# Shaping a nanobody against a YdhG-like domain-containing protein

A tryptophan on a β-strand is the landmark of this site on the target, a YdhG-like domain-containing protein. Around it lie more strand residues, loops, and a helix bearing both nonpolar and polar side chains.

Target sequence: MGADPEIVEEAKWRKPSNPAGVPTWSREGIICTGETYKDKVKLTFAQGAALDDPAGLFNASLDGNVRRAIDIFEGDAIDAPALQALVREAVAFNLAKKKR

Starting nanobody (VHH): AVQLQASGGGFVQPGGSLRLSCAASGFVNTIAIEGWFRQAPGKEREFVSAINIVFETTYYADSVKGRFTISRDNSKNTVYLQMNSLRAEDTATYYCAAATNVLAPPPPPGGYDYWGQGTQVTVSS

Numbering is sequential along each chain and follows no antibody scheme. Every structure and outcome here comes from computed predictions, not measurements.

At the start, the binder's CDR2 loop sets Phe55 against target Trp25, Cys32 and Val87, and Val54 against target Ala80 and Leu83. It also hydrogen-bonds to target Glu9 and Gln84. CDR1 meets target Ala77, Ala80 and Pro81, while CDR3 touches target Pro23 and Trp25. All changes are made in the binder, each time on the running best.

## Thr57 to Leu and Gly111 to Ala

What happens with leucine at 57 in CDR2 and alanine at 111 in CDR3?

The modelled interface improves, and this design becomes the running best. Position 57 gives up its hydrogen bond to target Glu9 but still rests against it and now reaches target Ile7. Position 111 makes no lasting contact either way. The added nonpolar contact probably helps, though neither change is tested alone.

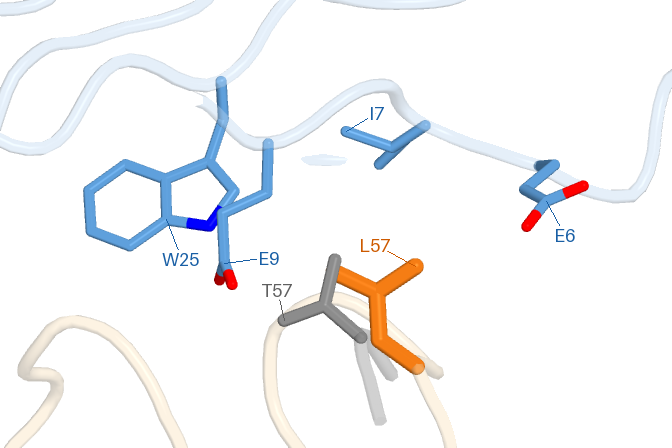
Thr57 to Leu, with the old side chain gray, the new one orange, and target Glu6, Ile7, Glu9 and Trp25 blue. Here and below, any dashes link polar atoms that lie close in one sampled model; the text follows the consensus of the predictions, so the two can differ.

## Leu57 to Val and Gly110 to Ser

How does valine at 57 fare alongside serine at 110 in CDR3?

Predicted affinity is lower, so the running best stands. Valine keeps the contact with target Glu9 but loses target Ile7, while position 110 stays off the interface. Like threonine, valine may simply be too short.

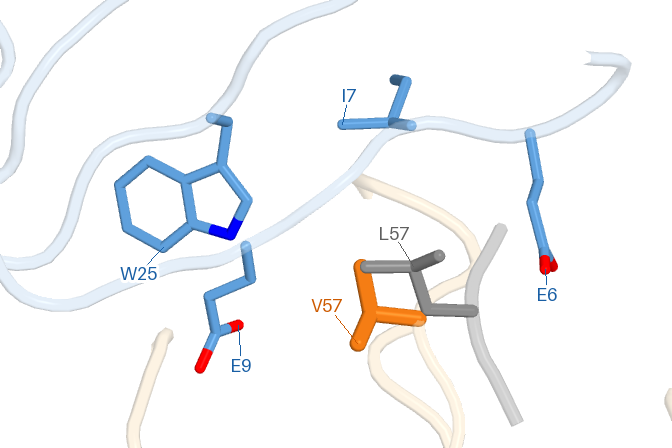
Leu57 to Val beside target Glu6, Ile7, Glu9 and Trp25.

## Leu57 to Phe and Thr100 to Ile

What about phenylalanine at 57, with isoleucine at 100 in CDR3?

The pair is predicted to destabilize the complex greatly and is dropped. Leu57 had touched target Ile7 and Glu9, whereas Thr100 had no regular partner. The new design cannot be placed reliably, so crowding by the ring is only a guess.

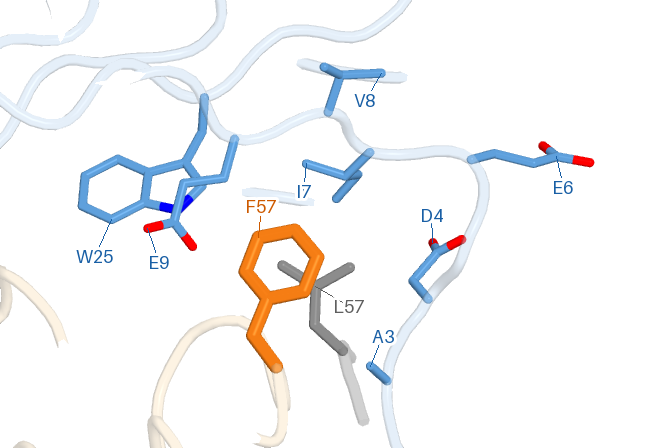
Leu57 to Phe among target residues including Ile7, Val8, Glu9 and Trp25.

## Glu56 to Tyr and Pro105 to Met

What follows from tyrosine at 56 in CDR2 and methionine at 105 in CDR3?

They are expected to hurt badly, and neither is kept. No dependable binding arrangement emerges. Glu56 had hydrogen-bonded to target Gln84 and formed a salt bridge with target Arg88, which neutral tyrosine cannot reproduce. Replacing Pro105, which lay against target Glu9, may also matter.

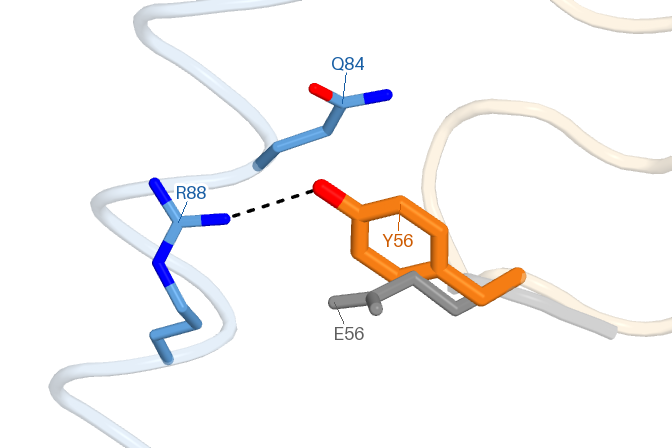
Glu56 to Tyr with target Gln84 and Arg88.

## Phe55 to Val and Glu56 to Trp

How does CDR2 respond when 55 shrinks to valine and 56 grows to tryptophan?

Predicted affinity is far lower, the binder's placement is uncertain, and the design is set aside. Phe55 had spanned target Ile7, Trp25, Cys32 and Val87. Valine probably covers less of this nonpolar patch, and tryptophan lacks the charge to pair with target Arg88.

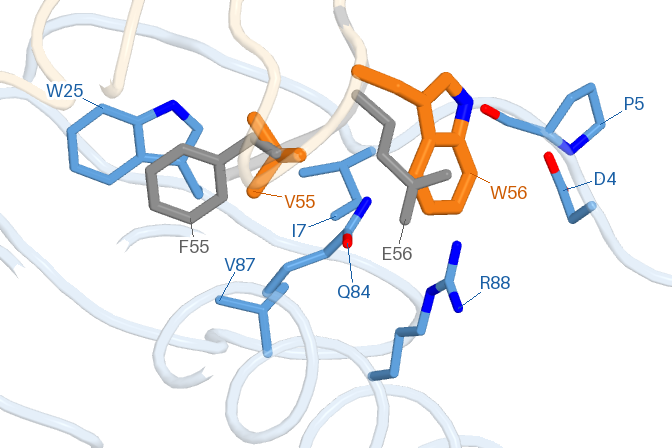
Phe55 to Val and Glu56 to Trp, overlaid on the earlier pose, near target Ile7, Trp25, Gln84, Val87 and Arg88.

## Ile53 to Asn and Phe55 to Trp

What if CDR2 takes asparagine at 53 and tryptophan at 55?

The modelled interface deteriorates sharply, leaving the running best in place. Ile53 had bonded to target Gln84 through its backbone, which asparagine could in principle also do. Tryptophan may overfill the space beside target Trp25, but there is no trustworthy structure to separate the effects.

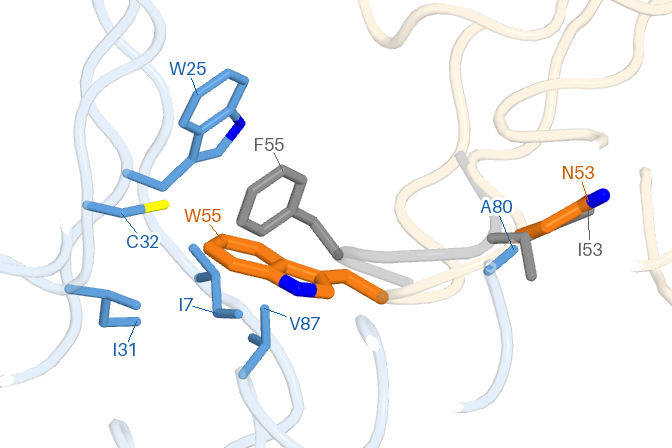
Ile53 to Asn and Phe55 to Trp, overlaid on the earlier pose, near target Trp25, Cys32, Ala80 and Val87.

## Thr30 to Tyr and Glu56 to Gln

Does tyrosine at 30 in CDR1, with glutamine at 56, help or hurt?

The combination is expected to hurt and is not kept. Tyr30 extends its position's reach from target Ala77 to Ile78 and Asp79. Gln56, however, only grazes target Gln84, with the hydrogen bond and salt bridge gone. Since glutamine resembles glutamate in shape, the missing charge is a plausible cause.

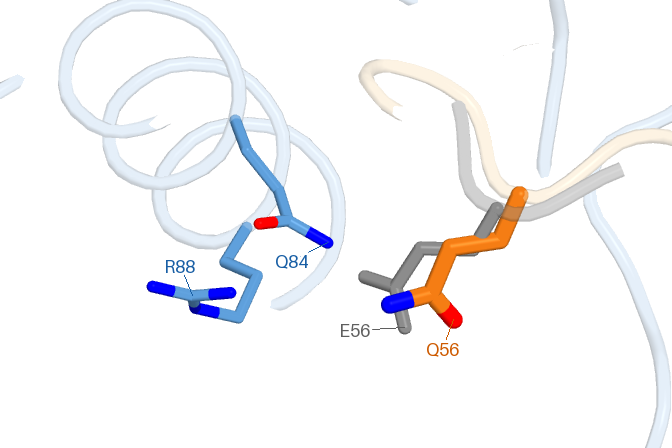
Glu56 to Gln with target Gln84 and Arg88.

## Pro107 to Ser and Pro108 to Arg

What comes of replacing two CDR3 prolines with serine and arginine?

This is predicted to stabilize the complex, and both changes join the running best. Neither position holds a target contact before or after. Nearby, binder Val102 gains target Leu43 and binder Leu103 gains target Trp25 and Gly34, while binder Pro105 leaves target Glu9. Proline restricts the backbone, so removing two may let the loop settle against the target's strands.

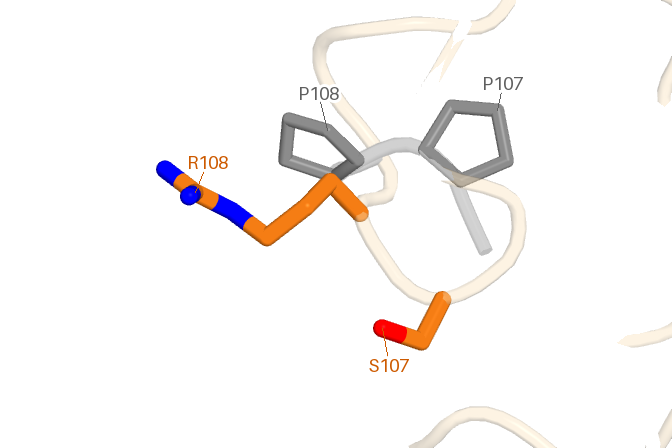
Pro107 to Ser and Pro108 to Arg, with the old binder overlaid on the new pose and no target residue close enough to draw.

## Ala32 to Met and Val54 to Trp

How do methionine at 32 in CDR1 and tryptophan at 54 in CDR2 fare?

Predicted affinity is much lower, and both are discarded. Met32 loses alanine's faint touch on target Ala80. Trp54 keeps target Leu83 but trades Ala80 for Leu43, Ile72 and Ile78. The binder shifts: its Asn29 backbone bond moves from target Ala80 to Ile78, and its Val102 loses target Leu43. The bulky ring seems to gain contacts by displacing others.

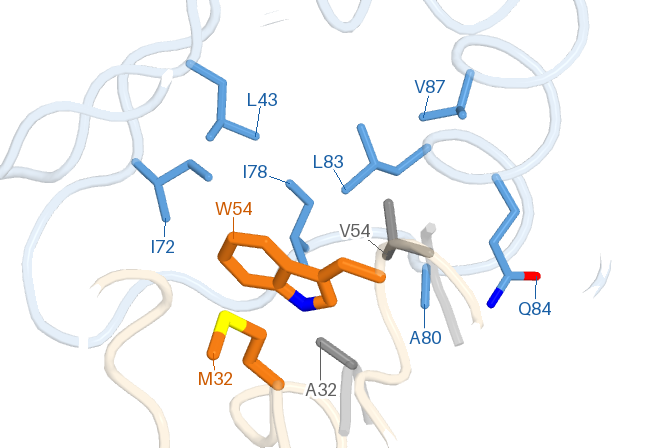
Ala32 to Met and Val54 to Trp near target Leu43, Ile72, Ile78, Ala80 and Leu83.

## Val102 to Ala and Leu103 to Ile

What is the effect of alanine at 102 and isoleucine at 103 in CDR3?

Predicted affinity is about the same, so the running best is retained. Ala102 loses target Leu43 and merely brushes Leu83. Ile103 keeps target Trp25, Gly34 and Val41 and exchanges Glu35 for Leu43, perhaps compensating for its smaller neighbour.

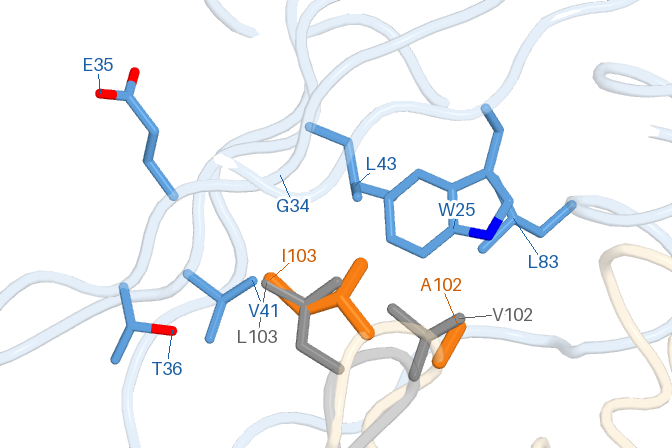
Val102 to Ala and Leu103 to Ile near target Trp25, Gly34, Val41, Leu43 and Leu83.

## Ile53 to His and Phe55 to Val

Where do histidine at 53 and valine at 55 lead?

The modelled interface deteriorates severely, and the design is dropped. The binder sits differently, with His53 lacking even isoleucine's light contact with target Gln84. Val55 retains target Trp25 but loses Cys32 and Val87, suggesting that a small side chain cannot bridge strand and helix.

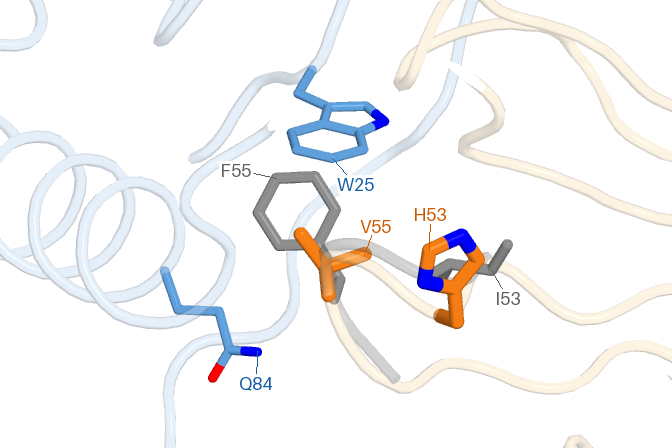
Ile53 to His and Phe55 to Val, with the old binder overlaid on the new pose, beside target Trp25 and Gln84.

## Ile31 to Trp and Glu56 to Arg

What happens with tryptophan at 31 in CDR1 and arginine at 56?

They are predicted to destabilize the complex and are left behind. Trp31 only skims target Ile78 and Ala80, adding little over isoleucine. Arg56 still lies against target Gln84 but loses the hydrogen bond and salt bridge. A positive charge probably suits the surroundings of target Arg88 poorly.

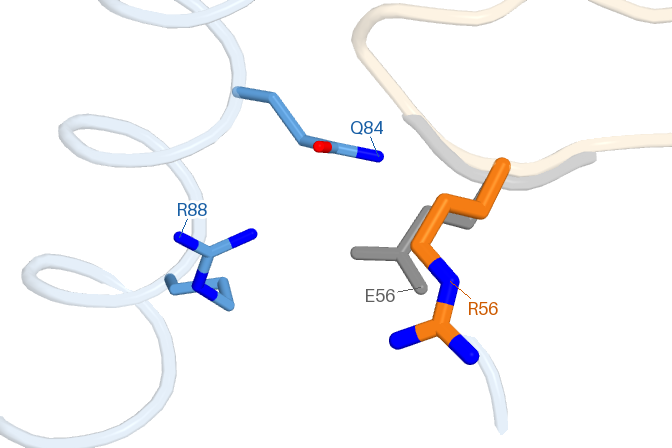
Glu56 to Arg with target Gln84 and Arg88.

## Ile53 to Tyr and Val54 to Gln

How does the design do with tyrosine at 53 and glutamine at 54?

Predicted affinity falls steeply, and neither change carries forward. Ile53 had little contact, but Val54 had nestled against target Ala80 and Leu83. A polar amide may be ill suited to that surface, although the new structure is too uncertain to tell.

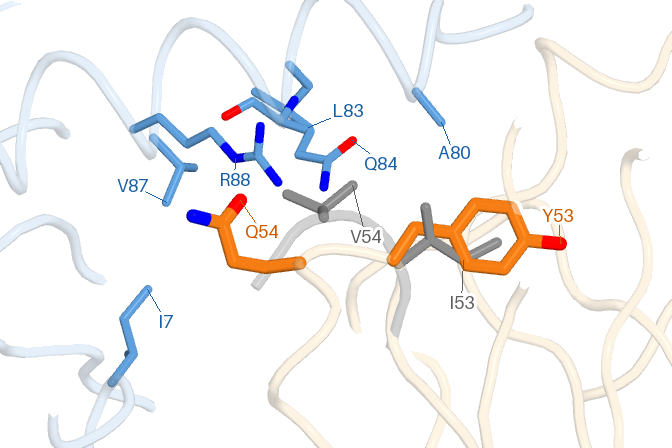
Ile53 to Tyr and Val54 to Gln, overlaid on the earlier pose, near target Ala80, Leu83, Gln84 and Val87.

## Val54 to Glu and Glu56 to Trp

What if glutamate appears at 54 and gives way to tryptophan at 56?

This is expected to hurt greatly, and the running best stays. No reliable placement is found. The changes put a charge where valine met nonpolar target residues and remove the partner of target Arg88, and either could be costly.

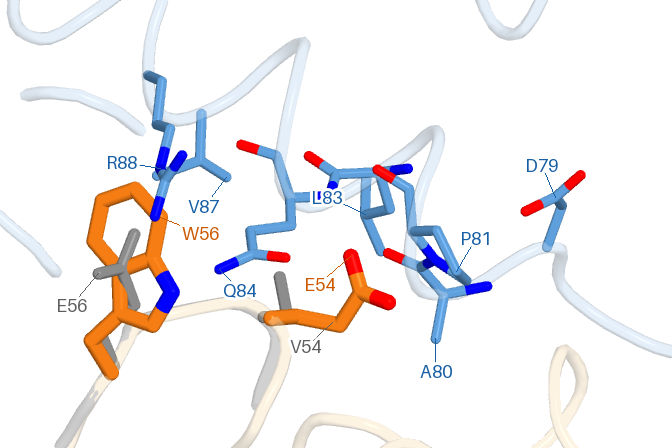
Val54 to Glu and Glu56 to Trp, overlaid on the earlier pose, near target Ala80, Leu83, Gln84 and Arg88.

## Val54 to Tyr and Phe55 to Pro

What results from tyrosine at 54 and proline at 55?

A large destabilization is predicted, with no clear binding arrangement, so both are rejected. Tyrosine may be too large for valine's place by target Ala80 and Leu83. Proline removes the ring that met target Trp25 and may also distort CDR2.

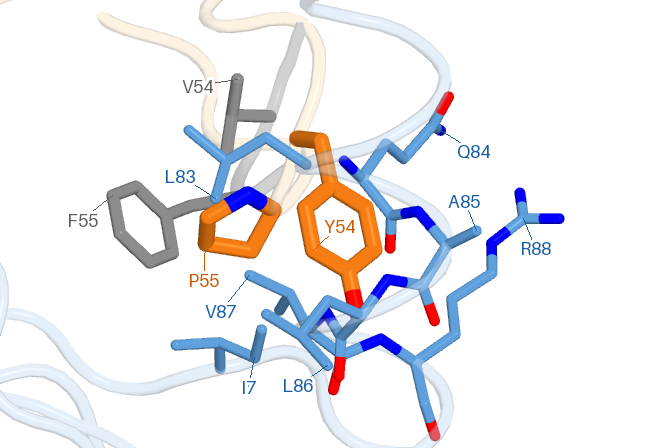
Val54 to Tyr and Phe55 to Pro, overlaid on the earlier pose, near target Ile7, Leu83, Gln84 and Val87.

## Thr30 to Ile and Phe55 to Tyr

How do isoleucine at 30 and tyrosine at 55 compare with the running best?

Predicted affinity is far lower, and the design, whose placement is doubtful, is dropped. Tyrosine adds just a hydroxyl, which might lack room or a partner among target Trp25, Cys32 and Val87. Replacing Thr30, which touched target Ala77, could contribute too.

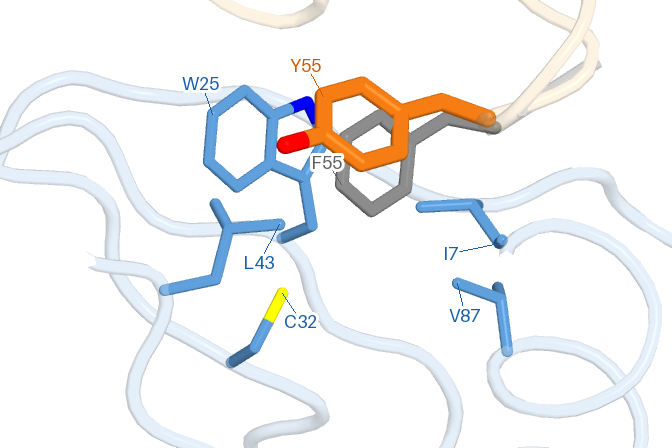
Phe55 to Tyr, overlaid on the earlier pose, with target Ile7, Trp25, Cys32, Leu43 and Val87.

## Val54 to Ala and Leu57 to Phe

What does alanine at 54 do together with phenylalanine at 57?

The modelled interface deteriorates greatly, so neither is adopted. Ala54 keeps target Leu83 but swaps Ala80 for Gln84. Phe57 keeps target Glu9 but swaps Glu6 and Ile7 for Val8. Alanine may underfill its space, while the ring appears unable to sit where leucine does.

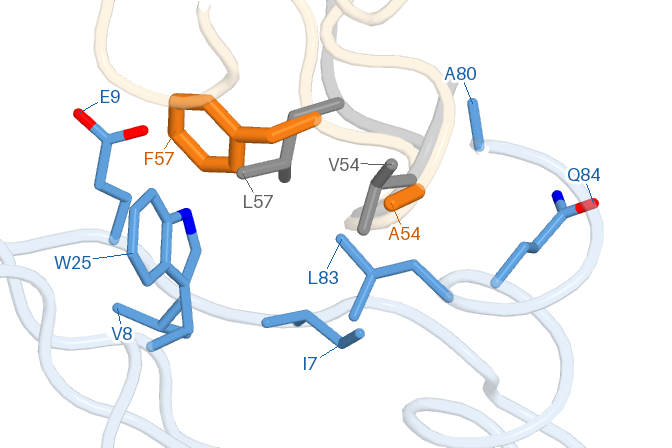
Val54 to Ala and Leu57 to Phe near target Ile7, Val8, Glu9, Ala80, Leu83 and Gln84.

## Pro105 to Asp and Arg108 to Gly

What follows when CDR3 takes aspartate at 105 and glycine at 108?

The modelled interface is essentially unchanged, and the running best remains. Neither position engages the target before or after. This suggests that the earlier CDR3 gain does not depend on arginine itself.

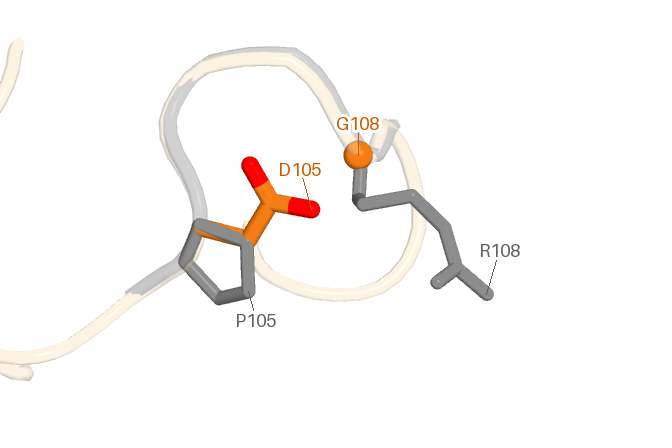
Pro105 to Asp and Arg108 to Gly, with no target residue close enough to draw.

## Leu57 to Tyr and Tyr59 to His

How does CDR2 fare with tyrosine at 57 and histidine at 59?

Predicted affinity is lower, and the changes are not kept. Like phenylalanine, Tyr57 touches target Val8 and Glu9 but misses Glu6 and Ile7. His59 hardly reaches target Glu9 and loses tyrosine's hydrogen bond to it. Either loss could explain the decline.

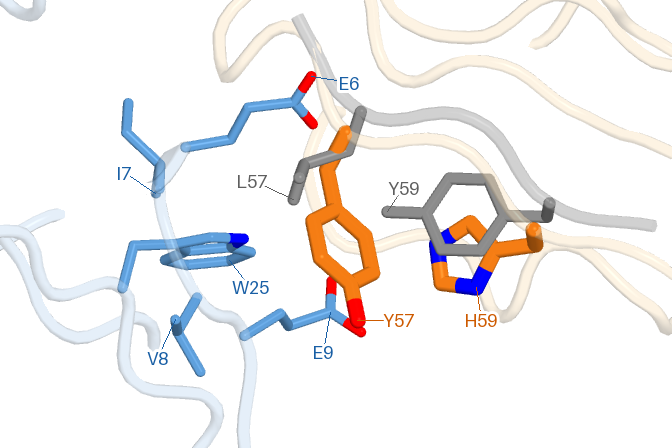
Leu57 to Tyr and Tyr59 to His with target Glu6, Ile7, Val8, Glu9 and Trp25.

## The final design

The overall best carries Thr57 to Leu, Pro107 to Ser, Pro108 to Arg and Gly111 to Ala. Its modelled interface is far better than the starting one, though it is predicted with only moderate confidence.

Final sequence: AVQLQASGGGFVQPGGSLRLSCAASGFVNTIAIEGWFRQAPGKEREFVSAINIVFELTYYADSVKGRFTISRDNSKNTVYLQMNSLRAEDTATYYCAAATNVLAPPSRPGAYDYWGQGTQVTVSS

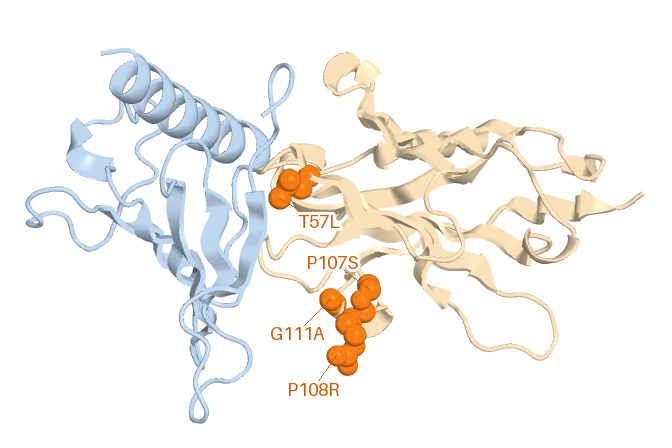
The whole final complex, with the target pale blue, the binder pale orange and side chains that differ from the start as orange spheres.

## What this target wants from a binder

The predictions favor an interface carried by CDR2, although paired changes make each preference an inference. They favor compact, nonpolar Val54 against target Ala80 and Leu83, and the plain ring of Phe55 across target Trp25, Cys32 and Val87. Negatively charged Glu56 suits target Gln84 and Arg88. At 57, leucine reaches target Ile7, while binder Tyr59 supplies a hydrogen bond to target Glu9.

In support, binder Asn29 makes a backbone bond to target Ala80, and aliphatic side chains at 102 and 103 cover the strands around target Trp25, Val41 and Leu43. CDR3 appears to fit better without the proline pair at 107 and 108, and it tolerates some variation.

The predictions argue against changing the size or polarity of 54 and 55, removing the negative charge at 56, and placing short or aromatic side chains at 57. In these models, extra contacts from bulky residues do not make up for disturbing that core.